Interviewer: What surface does this 89-residue minibinder cover?

Designer: A stretch of helices and neighbouring loop on a ferritin from the Bacteroidota/Chlorobiota group, where leucines lie among charged side chains. All structures here are modelled, and the binding effects are computed from them rather than measured.

Interviewer: The target sequence is: MISKKIESAINDQILLEELSSRVYLAMASWCEVQGLQGVANFLYKHSDEERMHQLKLIRYLNDREGYAELQALPKPEIKCKDIEELFTQVLKHEQLVSKKINDLVDMSLEEKDHATFNFLQWFVSEQIEEESLVNNILAKIKLAGDSKMGKFHVDNFLASLDD

The starting binder is: NDNDPTDPTSPYGILARLRIQLLYLAAPFNNDDEEIYDLFVDVQDAAFAGKGLTAAQKARTRAVLERLVRDDPGNRDTIEEVIATLNRL

Here is the predicted structure of the unmutated complex.
Amino acid sequence: MISKKIESAINDQILLEELSSRVYLAMASWCEVQGLQGVANFLYKHSDEERMHQLKLIRYLNDREGYAELQALPKPEIKCKDIEELFTQVLKHEQLVSKKINDLVDMSLEEKDHATFNFLQWFVSEQIEEESLVNNILAKIKLAGDSKMGKFHVDNFLASLDD
Amino acid sequence: NDNDPTDPTSPYGILARLRIQLLYLAAPFNNDDEEIYDLFVDVQDAAFAGKGLTAAQKARTRAVLERLVRDDPGNRDTIEEVIATLNRL
Repeated sequence: MISKKIESAINDQILLEELSSRVYLAMASWCEVQGLQGVANFLYKHSDEERMHQLKLIRYLNDREGYAELQALPKPEIKCKDIEELFTQVLKHEQLVSKKINDLVDMSLEEKDHATFNFLQWFVSEQIEEESLVNNILAKIKLAGDSKMGKFHVDNFLASLDD
Repeated sequence: NDNDPTDPTSPYGILARLRIQLLYLAAPFNNDDEEIYDLFVDVQDAAFAGKGLTAAQKARTRAVLERLVRDDPGNRDTIEEVIATLNRL
């Protein structure tokens, strides 16, 4: 049986992953309005991946006789003016998720919860790949600058990503 | 029971609500203030220790939230709800 402390901390992670999925979906819709269908398709897929992360955490809690308690989420608001700002926010968010995962790992070690420690290693590896992917996307956006041709190439690049 | 986190009117129930509110606000999509996650950790640690927030922690949390109300008026209602939760502690 999982401790109340670990159960609460995993429920907080579930909230964060659900927020990620919801915000990435809203960003995808915004990118369609911007005429960036390749970027939009990437973000739709990324929203689905964050949903998979949320479900992985929910199933783990149930396997450990915990309970996933979902919370209300406010309406997402897109506050970015362009895709550079959008992916800068995505990177900062993935860095927060990584920090929270590391805090969970520390907590599992402190409590000697080996099952939770082992389970979290998948997320540790996933966050390395997530941050690397977003950094690469952001670097390409910065190389493209403000040119319409550059933005078209970025959109094609994102359309070609096959994860 | 003042120490029952499942009672939404108890100090620990109010503290649990504050924890969730601060985690939401810590997401960079809502604002880019990096200090909010540290406030979330303070609330989490207090809850796990079975203690309330210190006067200094309350003052720091209030100061950050009041700054955010000025700096992010689009989120004013959400931030004001968090301040209202803090005021009940």

Does N30A give better affinity than this first parent?

Designer: Yes, better predicted affinity. In a binder loop, N30 only grazes target L19 and K79, whereas A30 makes a backbone hydrogen bond to K79. The smaller residue may let the loop settle, although binder F29 loses target Q89. This variant becomes the parent.

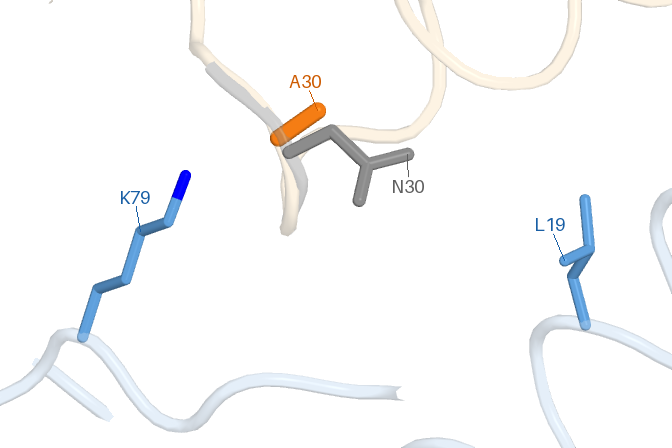
N30A near target L19 and K79, with the old side chain gray, the new one orange and target residues blue. These views use one predicted model apiece and draw its polar contacts as dashes; the description keeps to bonds found in a majority of the models.

Interviewer: Characterise the outcome of Y37W.

Designer: Impaired binding is predicted. On the binder's second helix, Y37 rests against target L96, K99 and K100 and hydrogen-bonds to D103. Tryptophan keeps the packing but loses that bond, a plausible cause, and binder F40 loses target K100. Y37 stays.

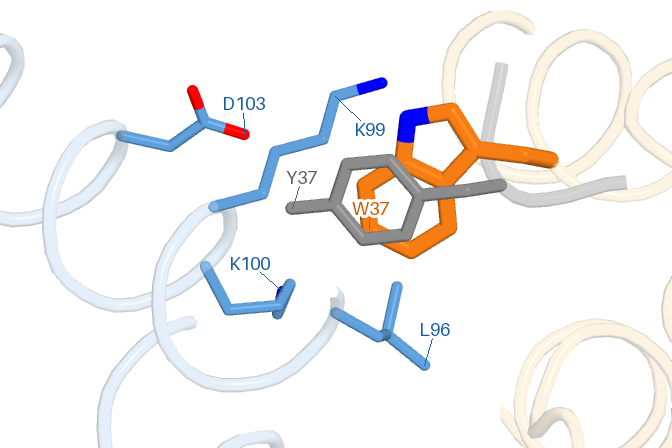
Y37W with target L96, K99, K100 and D103.

Interviewer: How does P28L with F40Y compare with the parent?

Designer: It probably outperforms it. On the second helix, Y40 keeps phenylalanine's contacts with target D12 and K100 and adds a hydrogen bond to D12. On the first, L28 gives up proline's contacts with target K92 and H93. Elsewhere, binder L23, A26 and A30 gain contacts while Y24 and F29 lose some. Neither mutation can be credited alone, and both carry forward.

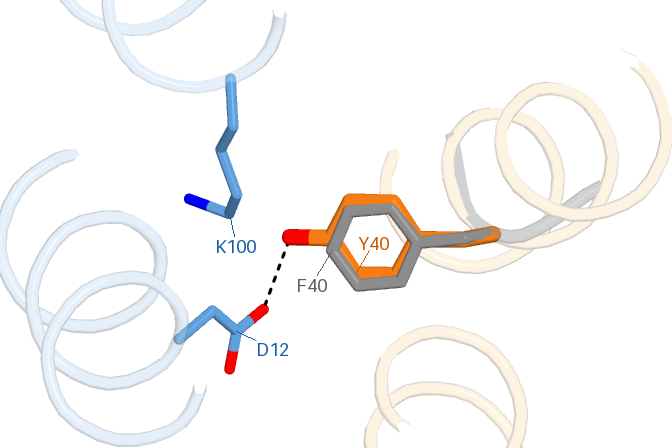
F40Y with target D12 and K100.

Interviewer: Does the R17Q variant lose affinity?

Designer: No, predicted affinity is preserved. Neither residue at this first-helix position steadily touches the target. The parent stands.

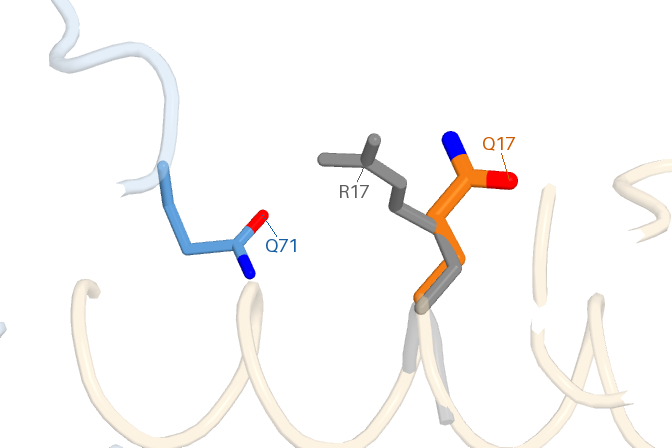
R17Q with target Q71.

Interviewer: Would G74W make binding worse or better?

Designer: Neither, by prediction. The loop glycine brushes target K79, and tryptophan lies against E77 and K79, but covering such flexible, charged side chains may be worth little. G74 stays.

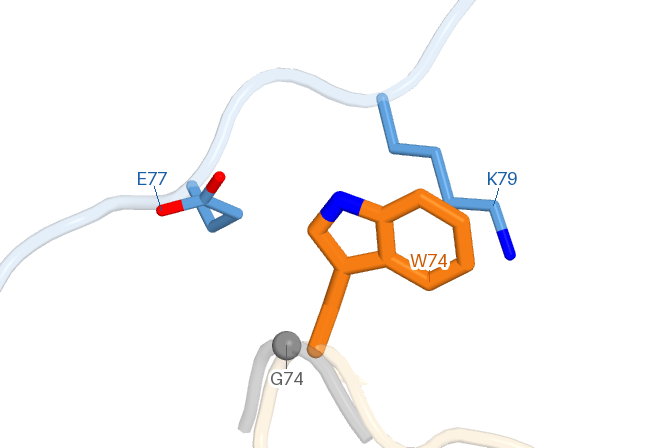
G74W with target E77 and K79.

Interviewer: How does binding shift, if at all, with Y24W?

Designer: It shifts upward in the model. On the first helix, Y24 contacts target L19 and P74. Tryptophan contacts L15, A72 and P74 and hydrogen-bonds to the A72 backbone, so its broad ring and NH seem to suit this patch. Binder A27 and L28 also reach target L19 and P74, respectively. W24 joins the parent.

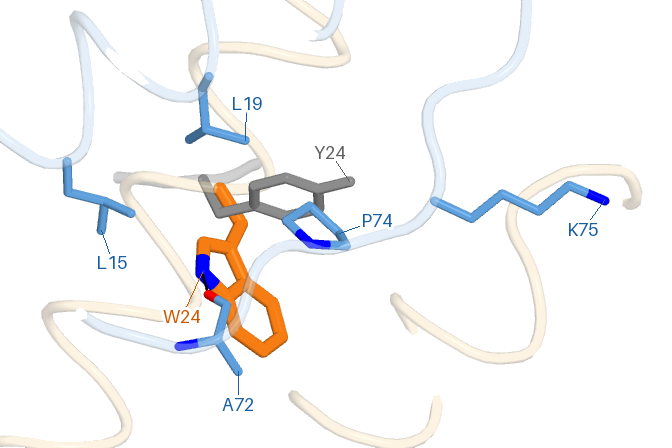
Y24W with target L15, L19, A72, P74 and K75.

Interviewer: Does Y37L give better affinity than the parent?

Designer: No, far poorer predicted affinity. Leucine retains target L96 and K99 but loses K100 and the D103 hydrogen bond, suggesting that both tyrosine's reach and its hydroxyl matter. Binder L23 also loses target K100, and binder F48 trades target M107 for S8. Y37 stays.

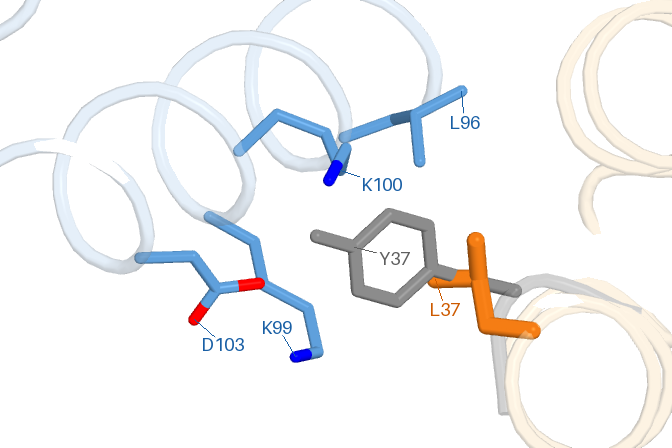
Y37L with target L96, K99, K100 and D103.

Interviewer: What is the outcome of I20P with L23A?

Designer: Severely impaired binding is predicted. In the parent's first helix, I20 contacts target L15 and Q71, and L23 contacts target D12 and K100. The variant cannot be placed reliably, so its contacts are unknown. Proline may disrupt the helix and alanine may leave a gap, but their effects cannot be separated. Neither is kept.

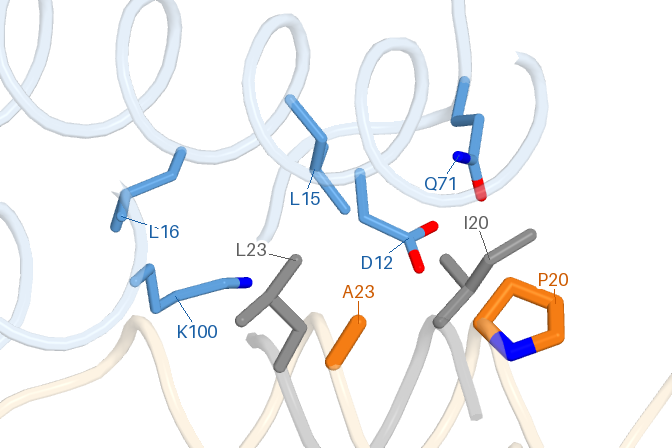
I20P and L23A with target D12, L15, L16, Q71 and K100.

Interviewer: Evaluate V41A against the parent.

Designer: It probably matches it. Neither valine nor alanine holds a lasting target contact from this second-helix position. V41 stays.

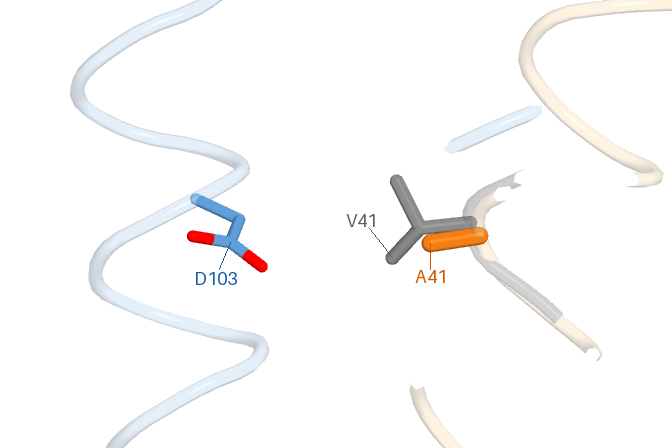
V41A with target D103.

Interviewer: Does D33A cost affinity?

Designer: No, it gains predicted affinity. On the second helix, D33 has no stable partner, while alanine meets target L96, which plausibly prefers a methyl group to a charge. Binder W24 gains target L19, binder L28 gains target P76, and target K92 exchanges its contact with binder A30 for a hydrogen bond with N31. A33 carries forward.

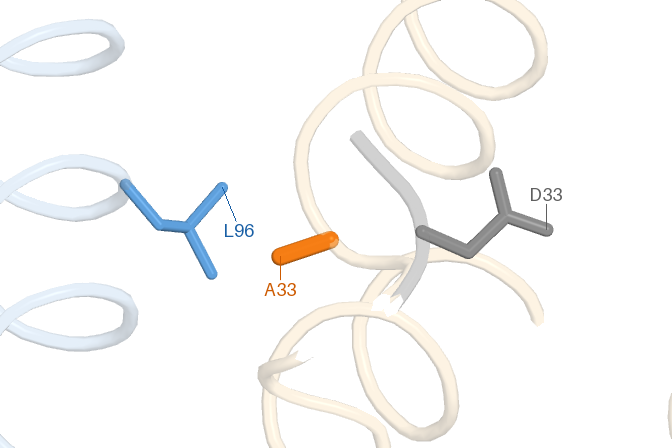
D33A with target L96, the old binder laid onto the new pose.

Interviewer: Would L23E be worse or better?

Designer: Worse, by prediction. Binder L23 sits among target D12, L15, L16 and K100. Glutamate forms a salt bridge with K100 but loses L16 and brings negative charge beside D12, costs that probably outweigh the bridge. Binder A26 also loses target L96. L23 stays.

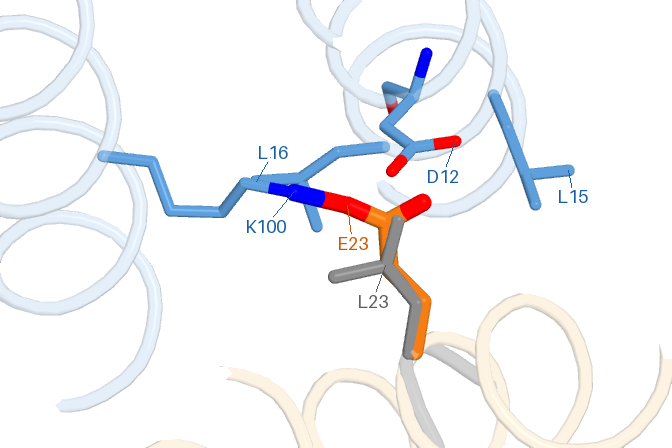
L23E with target D12, L15, L16 and K100.

Interviewer: Does binding shift with N31G?

Designer: No shift is predicted. The loop asparagine hydrogen-bonds to target K92, which glycine hardly reaches, so that bond appears dispensable. The parent keeps N31.

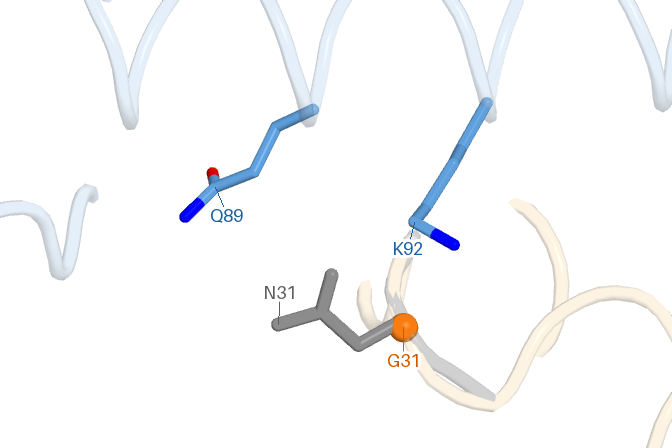
N31G with target Q89 and K92.

Interviewer: Does I20R give better affinity?

Designer: No, computed affinity is about equal. Arginine preserves the packing against target L15 and Q71, presumably through its long carbon stem, and adds a hydrogen bond to Q71 without evident benefit. I20 stays.

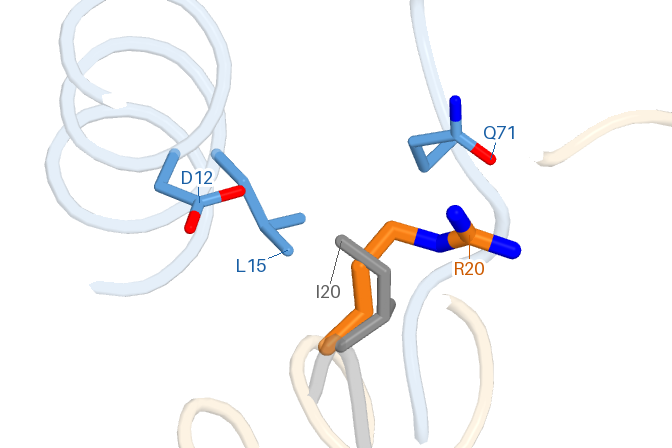
I20R with target D12, L15 and Q71.

Interviewer: Characterise binding with N75G.

Designer: Unchanged, in the model. The loop asparagine skims target K75 and E77. Glycine makes a backbone hydrogen bond to E77, but binder D72 now lies near that same acid, perhaps offsetting it. N75 stays.

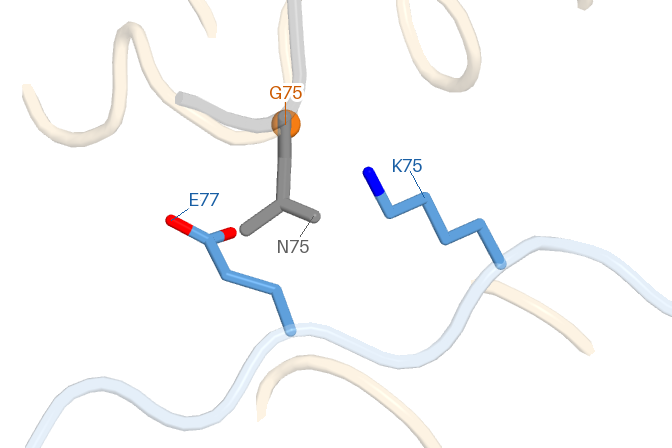
N75G with target K75 and E77.

Interviewer: How does A27Q with Y37F compare with the parent?

Designer: It probably underperforms it. On the first helix, Q27 keeps alanine's contact with target L19 and adds V23 and H93. F37 retains tyrosine's packing and touches target D103, but cannot hydrogen-bond to it. Binder L23, L28 and A33 each lose a contact too. The missing bond fits the other replacements of Y37, although A27Q may share the blame. Neither is kept.

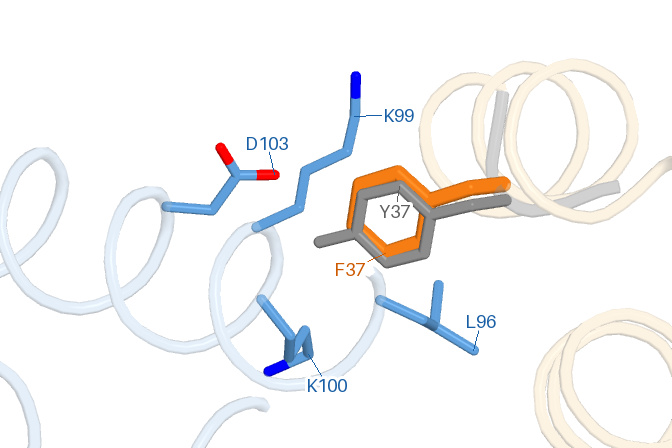
Y37F with target L96, K99, K100 and D103.

Interviewer: Does the D71R variant lose affinity?

Designer: No, affinity is expected to hold. On the third helix, D71 makes a backbone hydrogen bond to target K79, while arginine has no persistent contact, so the bond seems to contribute little. D71 stays.

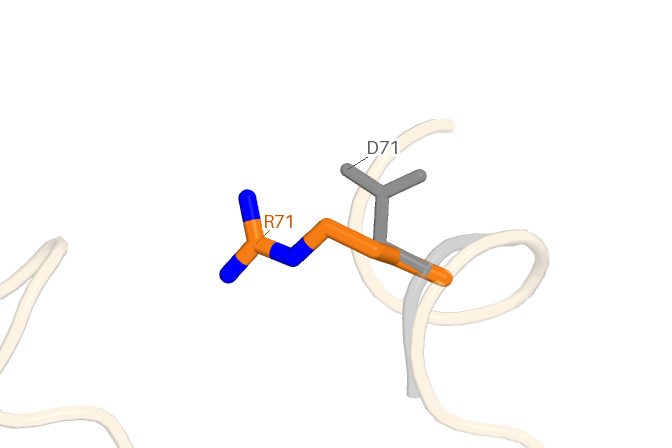
D71R, with no target residue close enough to be drawn.

Interviewer: Would F48W make binding worse or better?

Designer: Neither is predicted. Both rings lie against target K5 and M107 from the second helix, and the larger finds no new partner. F48 stays.

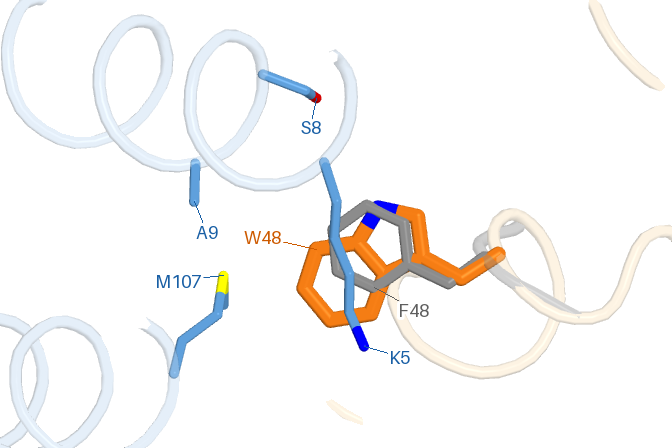
F48W with target K5, S8, A9 and M107.

Interviewer: Which variant ranks best overall?

Designer: The one carrying Y24W, P28L, N30A, D33A and F40Y. It is predicted to bind far better than the start, with a confidently modelled interface.

Its sequence is: NDNDPTDPTSPYGILARLRIQLLWLAALFANDAEEIYDLYVDVQDAAFAGKGLTAAQKARTRAVLERLVRDDPGNRDTIEEVIATLNRL

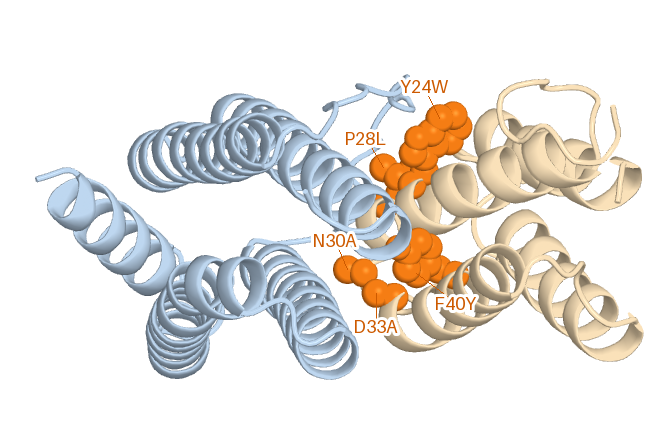
The final complex, with the target pale blue, the binder pale orange and side chains that differ from the start as orange spheres.

Interviewer: What does this target want from a binder?

Designer: The predictions favor aromatic residues that both pack and hydrogen-bond: binder W24 to the target's A72 backbone, and binder Y37 to target D103. Binder Y40 does likewise with target D12, though its benefit is inseparable from that of P28L. They also favor leucine at binder position 23, beside target L15 and L16, and small alanines at binder positions 30 and 33. Binder position 20 accepts isoleucine or arginine, and 48 phenylalanine or tryptophan. Binder R19 forms a salt bridge with target D12, but no variant tests it.

The predictions argue against replacing binder Y37, putting an acid at position 23, or combining proline at 20 with alanine at 23. Extra contacts from binder positions 74 and 75 to the target's charged loop bring no predicted gain.